Biochemist: The target is an Immunity protein 35 domain-containing protein from Actinomadura, or possibly one domain of it: MDAMKHETTAPVSDEEFQRGRLAALGRAVEELTPLRAVVQQPADQGLILYVTRAYNSDIRETVSCRRHRDGWWFFYEWGDPICLADDTMRAARHVASIMGIRI

The starting binder is a nanobody, numbered sequentially along its chain: EVQLVESGGGLVQPGGSLRLSCAASGRTFEIYKNGWFRQAPGQEREFVALIRVAYGPTDYSDSAKGRFTISRDNAKNTVYLQMNSLKPEDTGVYFCAAKGIGDNNKKYWGQGTQVTVSS

What does the site look like?

Structural biologist: The target's W78 sits in a loop, surrounded by binder K33, F37, F47, L50, A97, K99 and K107. Nearby, the target's acidic E61, D80 and E77 form salt bridges with binder K33, R52 and K99, respectively. All the structures and outcomes here are computed predictions, untested by experiment. Each design is compared with the template, the best one so far.

Biochemist: Is the G100D variant, in CDR3, predicted to outperform the starting template?

Structural biologist: No, they perform alike, so the template stays. Neither glycine nor aspartate makes lasting contact with the target, which probably explains the indifference.

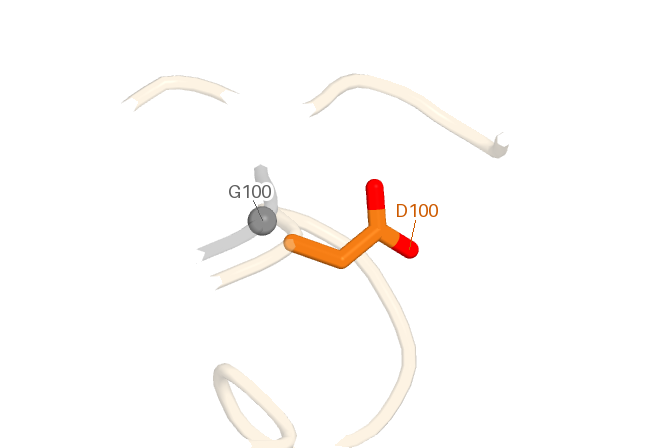
Binder G100D has no target residue near enough to draw; in all close-ups, old side chains are gray, new ones orange and target residues blue. Only one of the repeated predictions is pictured each time, with dashes for its possible hydrogen bonds; the text follows the consensus of the predictions, so the two can differ.

Biochemist: Verdict on G35R in CDR1, with L50V and P57I in CDR2?

Structural biologist: Detrimental, by prediction, and no reliable pose emerges. In the template, G35 grazes target W78, L50 rests against target W78 and D80, and P57 has no stable partner. Arginine may crowd the tryptophan while valine withdraws support, but the effects can't be separated.

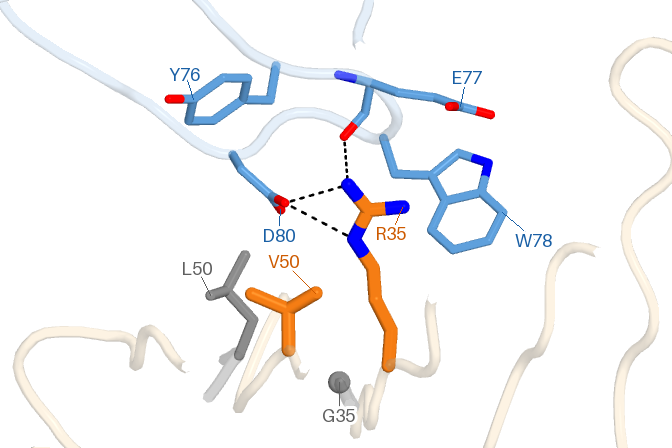
Binder G35R and L50V, with target Y76, E77, W78 and D80.

Biochemist: What happens to predicted binding if we go with R52V, Y55F and P57T, all in CDR2?

Structural biologist: It improves greatly, and this becomes the template. Y55 only brushes target S97, whereas F55 lies against target R53, M99 and G100. Threonine supplies a hydrogen-bond donor that proline lacks, and T57 bonds to the backbone of target S97. V52 keeps contact with target I98 but gives up the salt bridge to D80. The new contacts plausibly outweigh that loss, though no substitution can be credited alone.

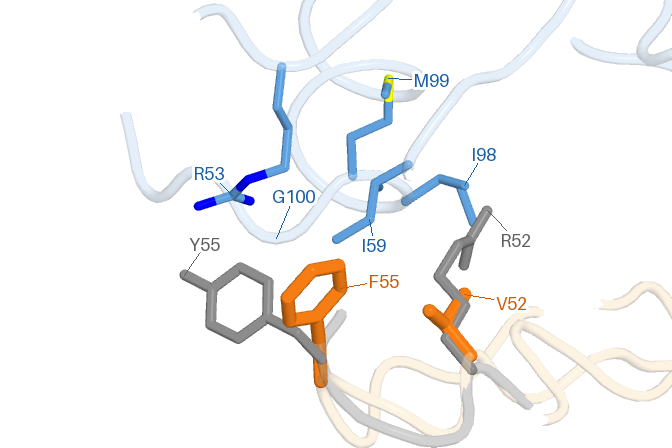
Binder Y55F and R52V, with the old binder laid onto the new pose, beside target R53, I59, I98, M99 and G100.

Biochemist: How is the computed favourability of binding affected by V52Y?

Structural biologist: It goes down sharply. The tyrosine meets target H94 instead of I98, and the pose shifts. Binder Y32 and K33 both leave target E61, with K33 turning to D80. A broad, rigid ring seems to fit poorly here.

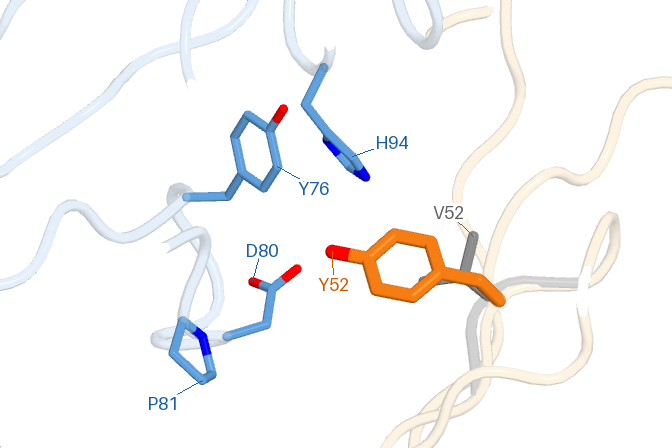
Binder V52Y, with the old binder laid onto the new pose, beside target Y76, D80, P81 and H94.

Biochemist: Say whether Y32K, in CDR1, is expected to hurt or help binding.

Structural biologist: It hurts badly. Y32 lies against target I59 and E61 and hydrogen-bonds to E61, while lysine finds no lasting partner. A nearby acid evidently doesn't guarantee a salt bridge, and the ring's shape and hydroxyl probably matter more.

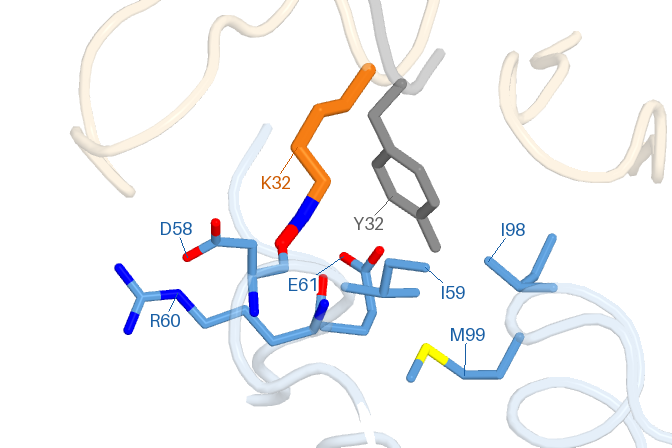
Binder Y32K, with target residues including I59, R60 and E61.

Biochemist: Is the N34W variant, also in CDR1, predicted to bind less or more avidly than the template?

Structural biologist: Less avidly. Both side chains merely skim target W78, but the pose moves, and binder Y32 and K33 again lose target E61. The added bulk may disturb the binder's own loop.

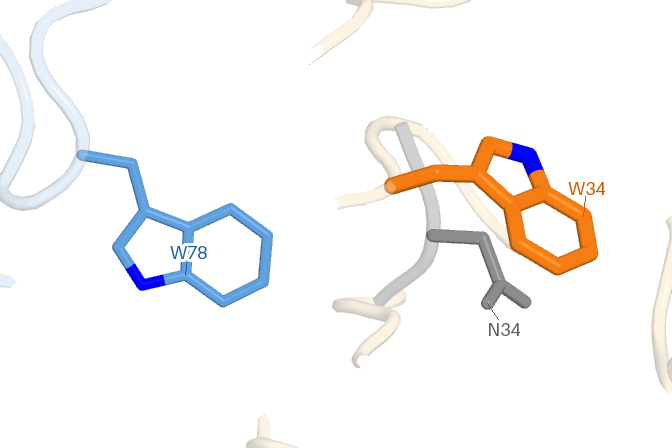
Binder N34W, with target W78.

Biochemist: Does Y32S, with A97V and K107L in CDR3, outperform the template in predicted binding?

Structural biologist: No, it underperforms by a wide margin. V97 and L107 keep their predecessors' contact with target W78, but S32 loses target I59 and E61. Serine's hydroxyl probably sits on too short a side chain, although the other substitutions may contribute.

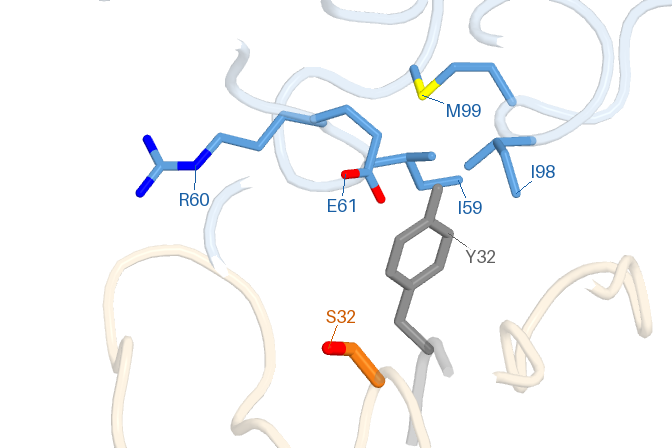
Binder Y32S, with target residues including I59, R60 and E61.

Biochemist: And the verdict on K99S, in CDR3?

Structural biologist: Beneficial in the prediction, so it joins the template. K99 has a salt bridge to target E77, a hydrogen bond to the R60 backbone and contact with W78, whereas serine only grazes W78. However, binder F47 and L50 now settle against that tryptophan. Removing the long lysine may allow a closer fit that is worth more than the lost polar contacts.

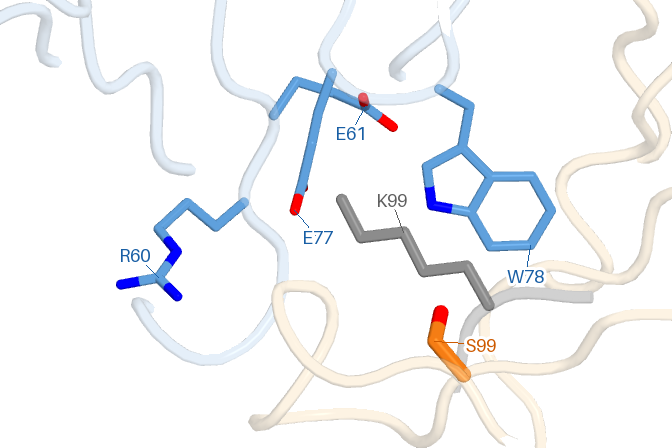
Binder K99S, with target R60, E61, E77 and W78.

Biochemist: What happens to modelled binding with N34D, G35T and F55L?

Structural biologist: It gets much weaker, with no dependable pose. The template's N34 and G35 skim target W78, and F55 spans target R53, I59, M99 and G100. Crowding near the tryptophan or losing the ring could each be responsible.

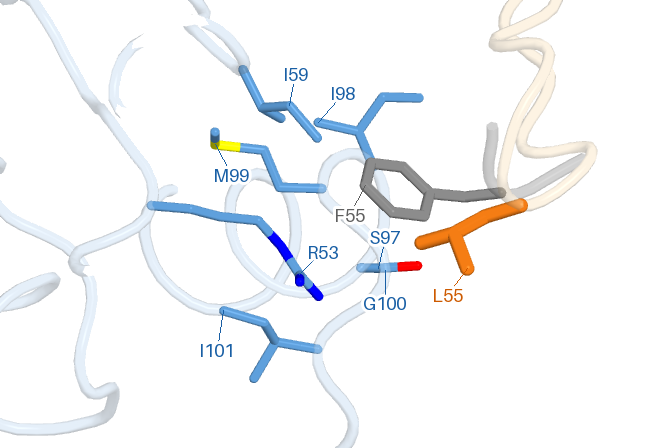
Binder F55L, laid onto the earlier design's pose, with target residues including R53, I59, M99 and G100.

Biochemist: How does F55N alone affect the predicted favourability of binding?

Structural biologist: It goes down. Asparagine makes only glancing contact with target S97 and G100, and binder T57 loses its backbone hydrogen bond, which in this template goes to target I98. A small polar side chain apparently can't cover this largely nonpolar patch as phenylalanine does.

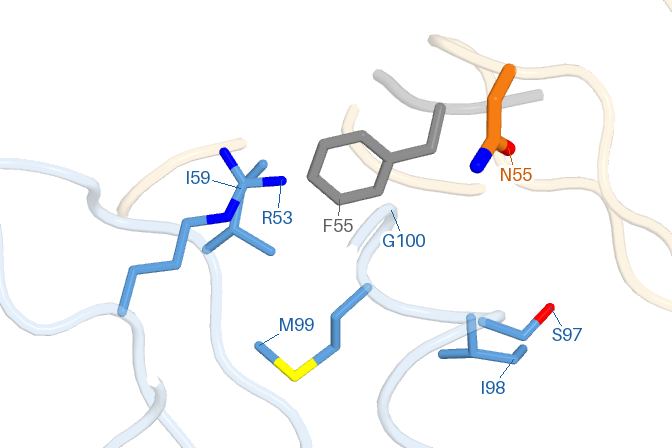
Binder F55N, with target R53, I59, S97, I98, M99 and G100.

Biochemist: Should G35D, with G102H and K107I in CDR3, hurt or help in the predictions?

Structural biologist: It hurts severely, and the binder finds no convincing placement. In the template, G35 and K107 border target W78, and G102 shares a backbone hydrogen bond with target D58. Either glycine may be needed for its small size or flexibility, but neither is changed alone.

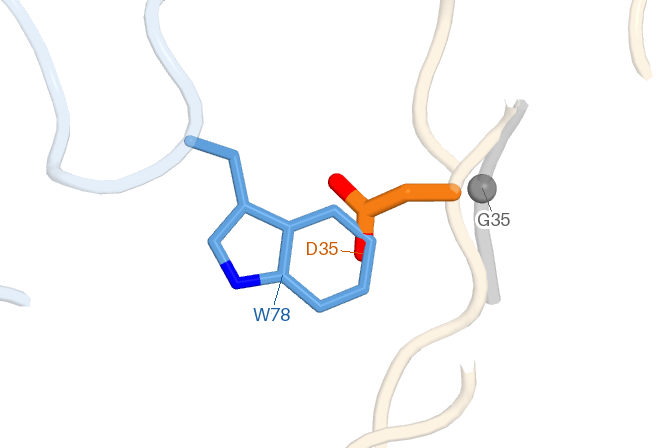
Binder G35D, laid onto the earlier design's pose, with target W78.

Biochemist: Would the Y32F variant be expected to bind less or more avidly?

Structural biologist: Less avidly. The ring touches target I59, but without the hydroxyl the hydrogen bond to E61 is gone. Binder N104 also loses its bond to the target's R60 backbone. Since only the hydroxyl is removed, it appears to matter in its own right.

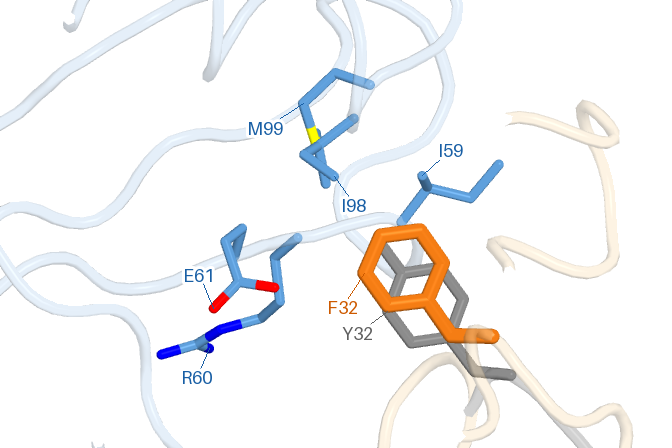
Binder Y32F, with target residues including I59, R60 and E61.

Biochemist: Is K33S in CDR1, with T57W and T58A in CDR2, predicted to outperform the template?

Structural biologist: No, it falls far short, and its pose is uncertain. Serine can't replace K33's salt bridge to target E61. Tryptophan is much bulkier than T57, which touches target I98 and bonds to its backbone, while T58 only brushes I98. The first two substitutions are the likelier causes.

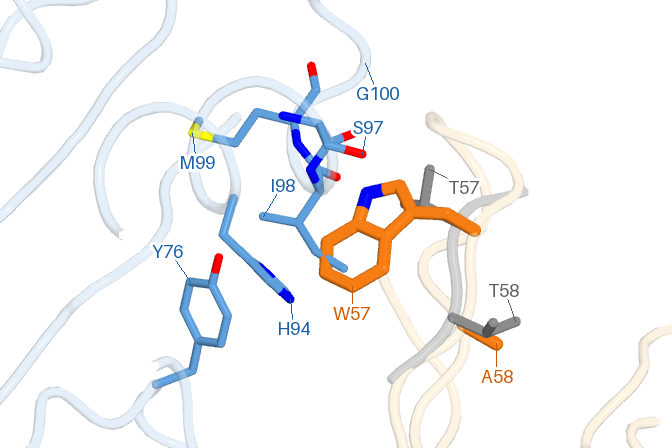
Binder T57W and T58A, laid onto the earlier design's pose, with target residues including H94, S97 and I98.

Biochemist: Your verdict on Y32A and K33H, with D59E in CDR2?

Structural biologist: Predicted to be strongly detrimental, with no trustworthy pose. Y32 and K33 both hold target E61, a job ill suited to alanine and a mostly uncharged histidine. D59 sits near the like charge of target D80, and glutamate would preserve that mismatch. Their separate effects are unknown.

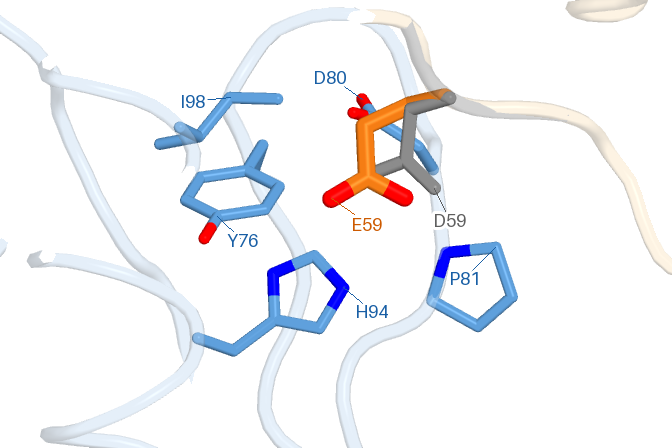
Binder D59E, laid onto the earlier design's pose, with target residues including D80, P81 and H94.

Biochemist: What happens to predicted binding if we go with F55V and T57K, plus N105D in CDR3?

Structural biologist: Binding gets weaker. V55 touches target I98 instead of the phenylalanine's broad patch. K57 reaches target H94 and I98 but lacks threonine's backbone hydrogen bond. Where N105 only skims target R60 and E77, D105 forms a salt bridge with R60 while facing E77's like charge. That mixed gain seems too little to offset the losses.

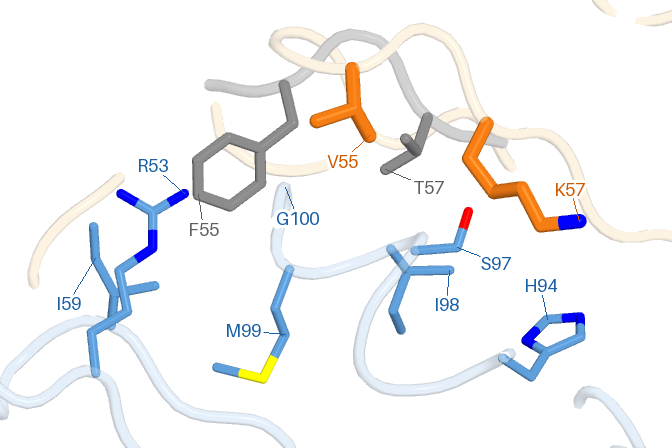
Binder F55V and T57K, with target residues including R53, I59, H94, I98 and M99.

Biochemist: How is the computed favourability affected by K33R, D59A and G102Y?

Structural biologist: It drops steeply. R33 keeps target E61 and W78 and adds a salt bridge to D80, and A59 removes the charge conflict with D80. Y102 leans on target D58 but loses glycine's backbone hydrogen bond, and binder N104 releases target R60. CDR3 may be distorted, though the contacts don't fully explain so large a drop.

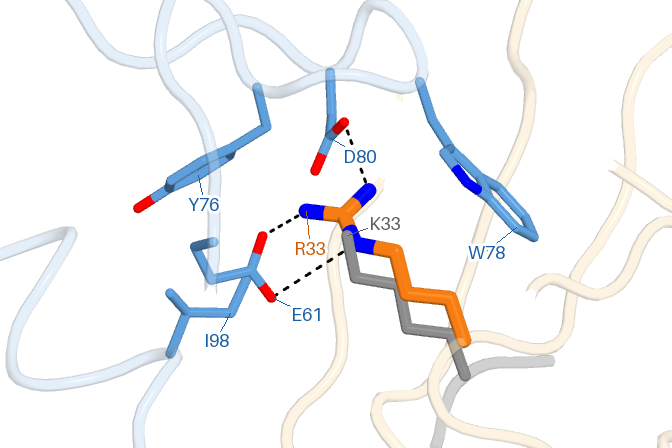
Binder K33R, with target E61, Y76, W78, D80 and I98.

Biochemist: Say whether Y32F, T57D and A97S together hurt or help modelled binding.

Structural biologist: They hurt a great deal, and no pose is credible. Y32F already costs the bond to target E61 on its own. T57D would also put a charge against target I98, and A97S a polar group against W78, both plausibly unwelcome on nonpolar surfaces.

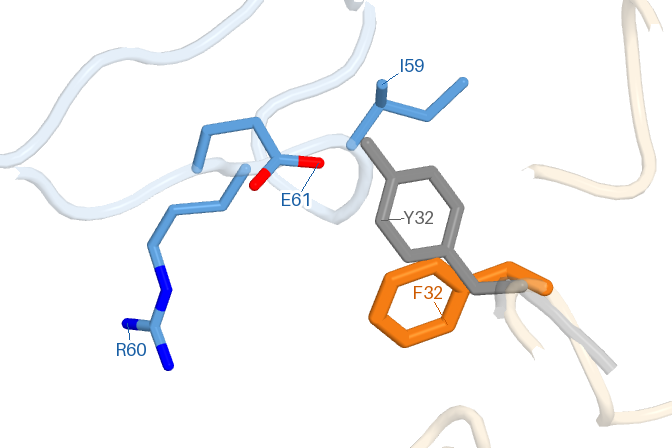
Binder Y32F, laid onto the earlier design's pose, with target I59, R60 and E61.

Biochemist: Is the variant with V52R, D59G and N105Y predicted to bind less or more avidly than the template?

Structural biologist: More avidly, and it becomes the template. R52 keeps valine's contact with target I98 and forms salt bridges with E61 and D80. G59 removes the negative charge beside D80, and Y105 rests against target R60, which asparagine only grazes. Binder K33 also gains a salt bridge to target E77. Better charge matching is a plausible reason, but the credit can't be divided.

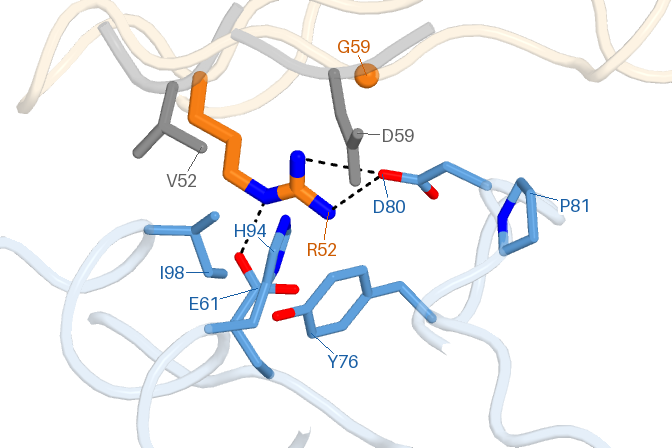
Binder V52R and D59G, with target residues including E61, D80 and I98.

Biochemist: Which design is best overall?

Structural biologist: That last one, with a confidently modelled interface and far better predicted binding than the start. It carries Y55F, P57T, D59G, K99S and N105Y, with the original R52 restored.

Its sequence is: EVQLVESGGGLVQPGGSLRLSCAASGRTFEIYKNGWFRQAPGQEREFVALIRVAFGTTGYSDSAKGRFTISRDNAKNTVYLQMNSLKPEDTGVYFCAASGIGDNYKKYWGQGTQVTVSS

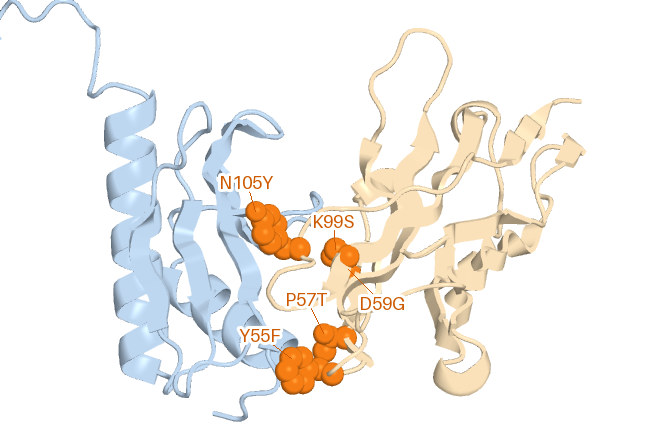
The whole final complex, with the target pale blue, the binder pale orange and side chains that differ from the start as orange spheres.

Biochemist: So what does this target want from a binder?

Structural biologist: The predictions favor a close fit around target W78, from binder F37, F47, L50, A97 and the long side chains of K33 and K107, with a small residue at 99. They favor tyrosine at binder 32, its hydroxyl bonded to target E61, and phenylalanine at 55 across target R53, I59, M99 and G100.

With less certainty, since these positions only change in combination, they favor positive charge at binder 33 facing target E61 and E77, threonine at 57 bonding to the target's I98 backbone, no acid at 59, tyrosine at 105 against target R60, and glycines at 35 and 102. At binder 52, arginine is tolerated and reaches target E61 and D80, while tyrosine displaces the pose.

They also argue against tryptophan at binder 34, trimming the side chains at 32 or 55, and trading a close fit for an extra salt bridge.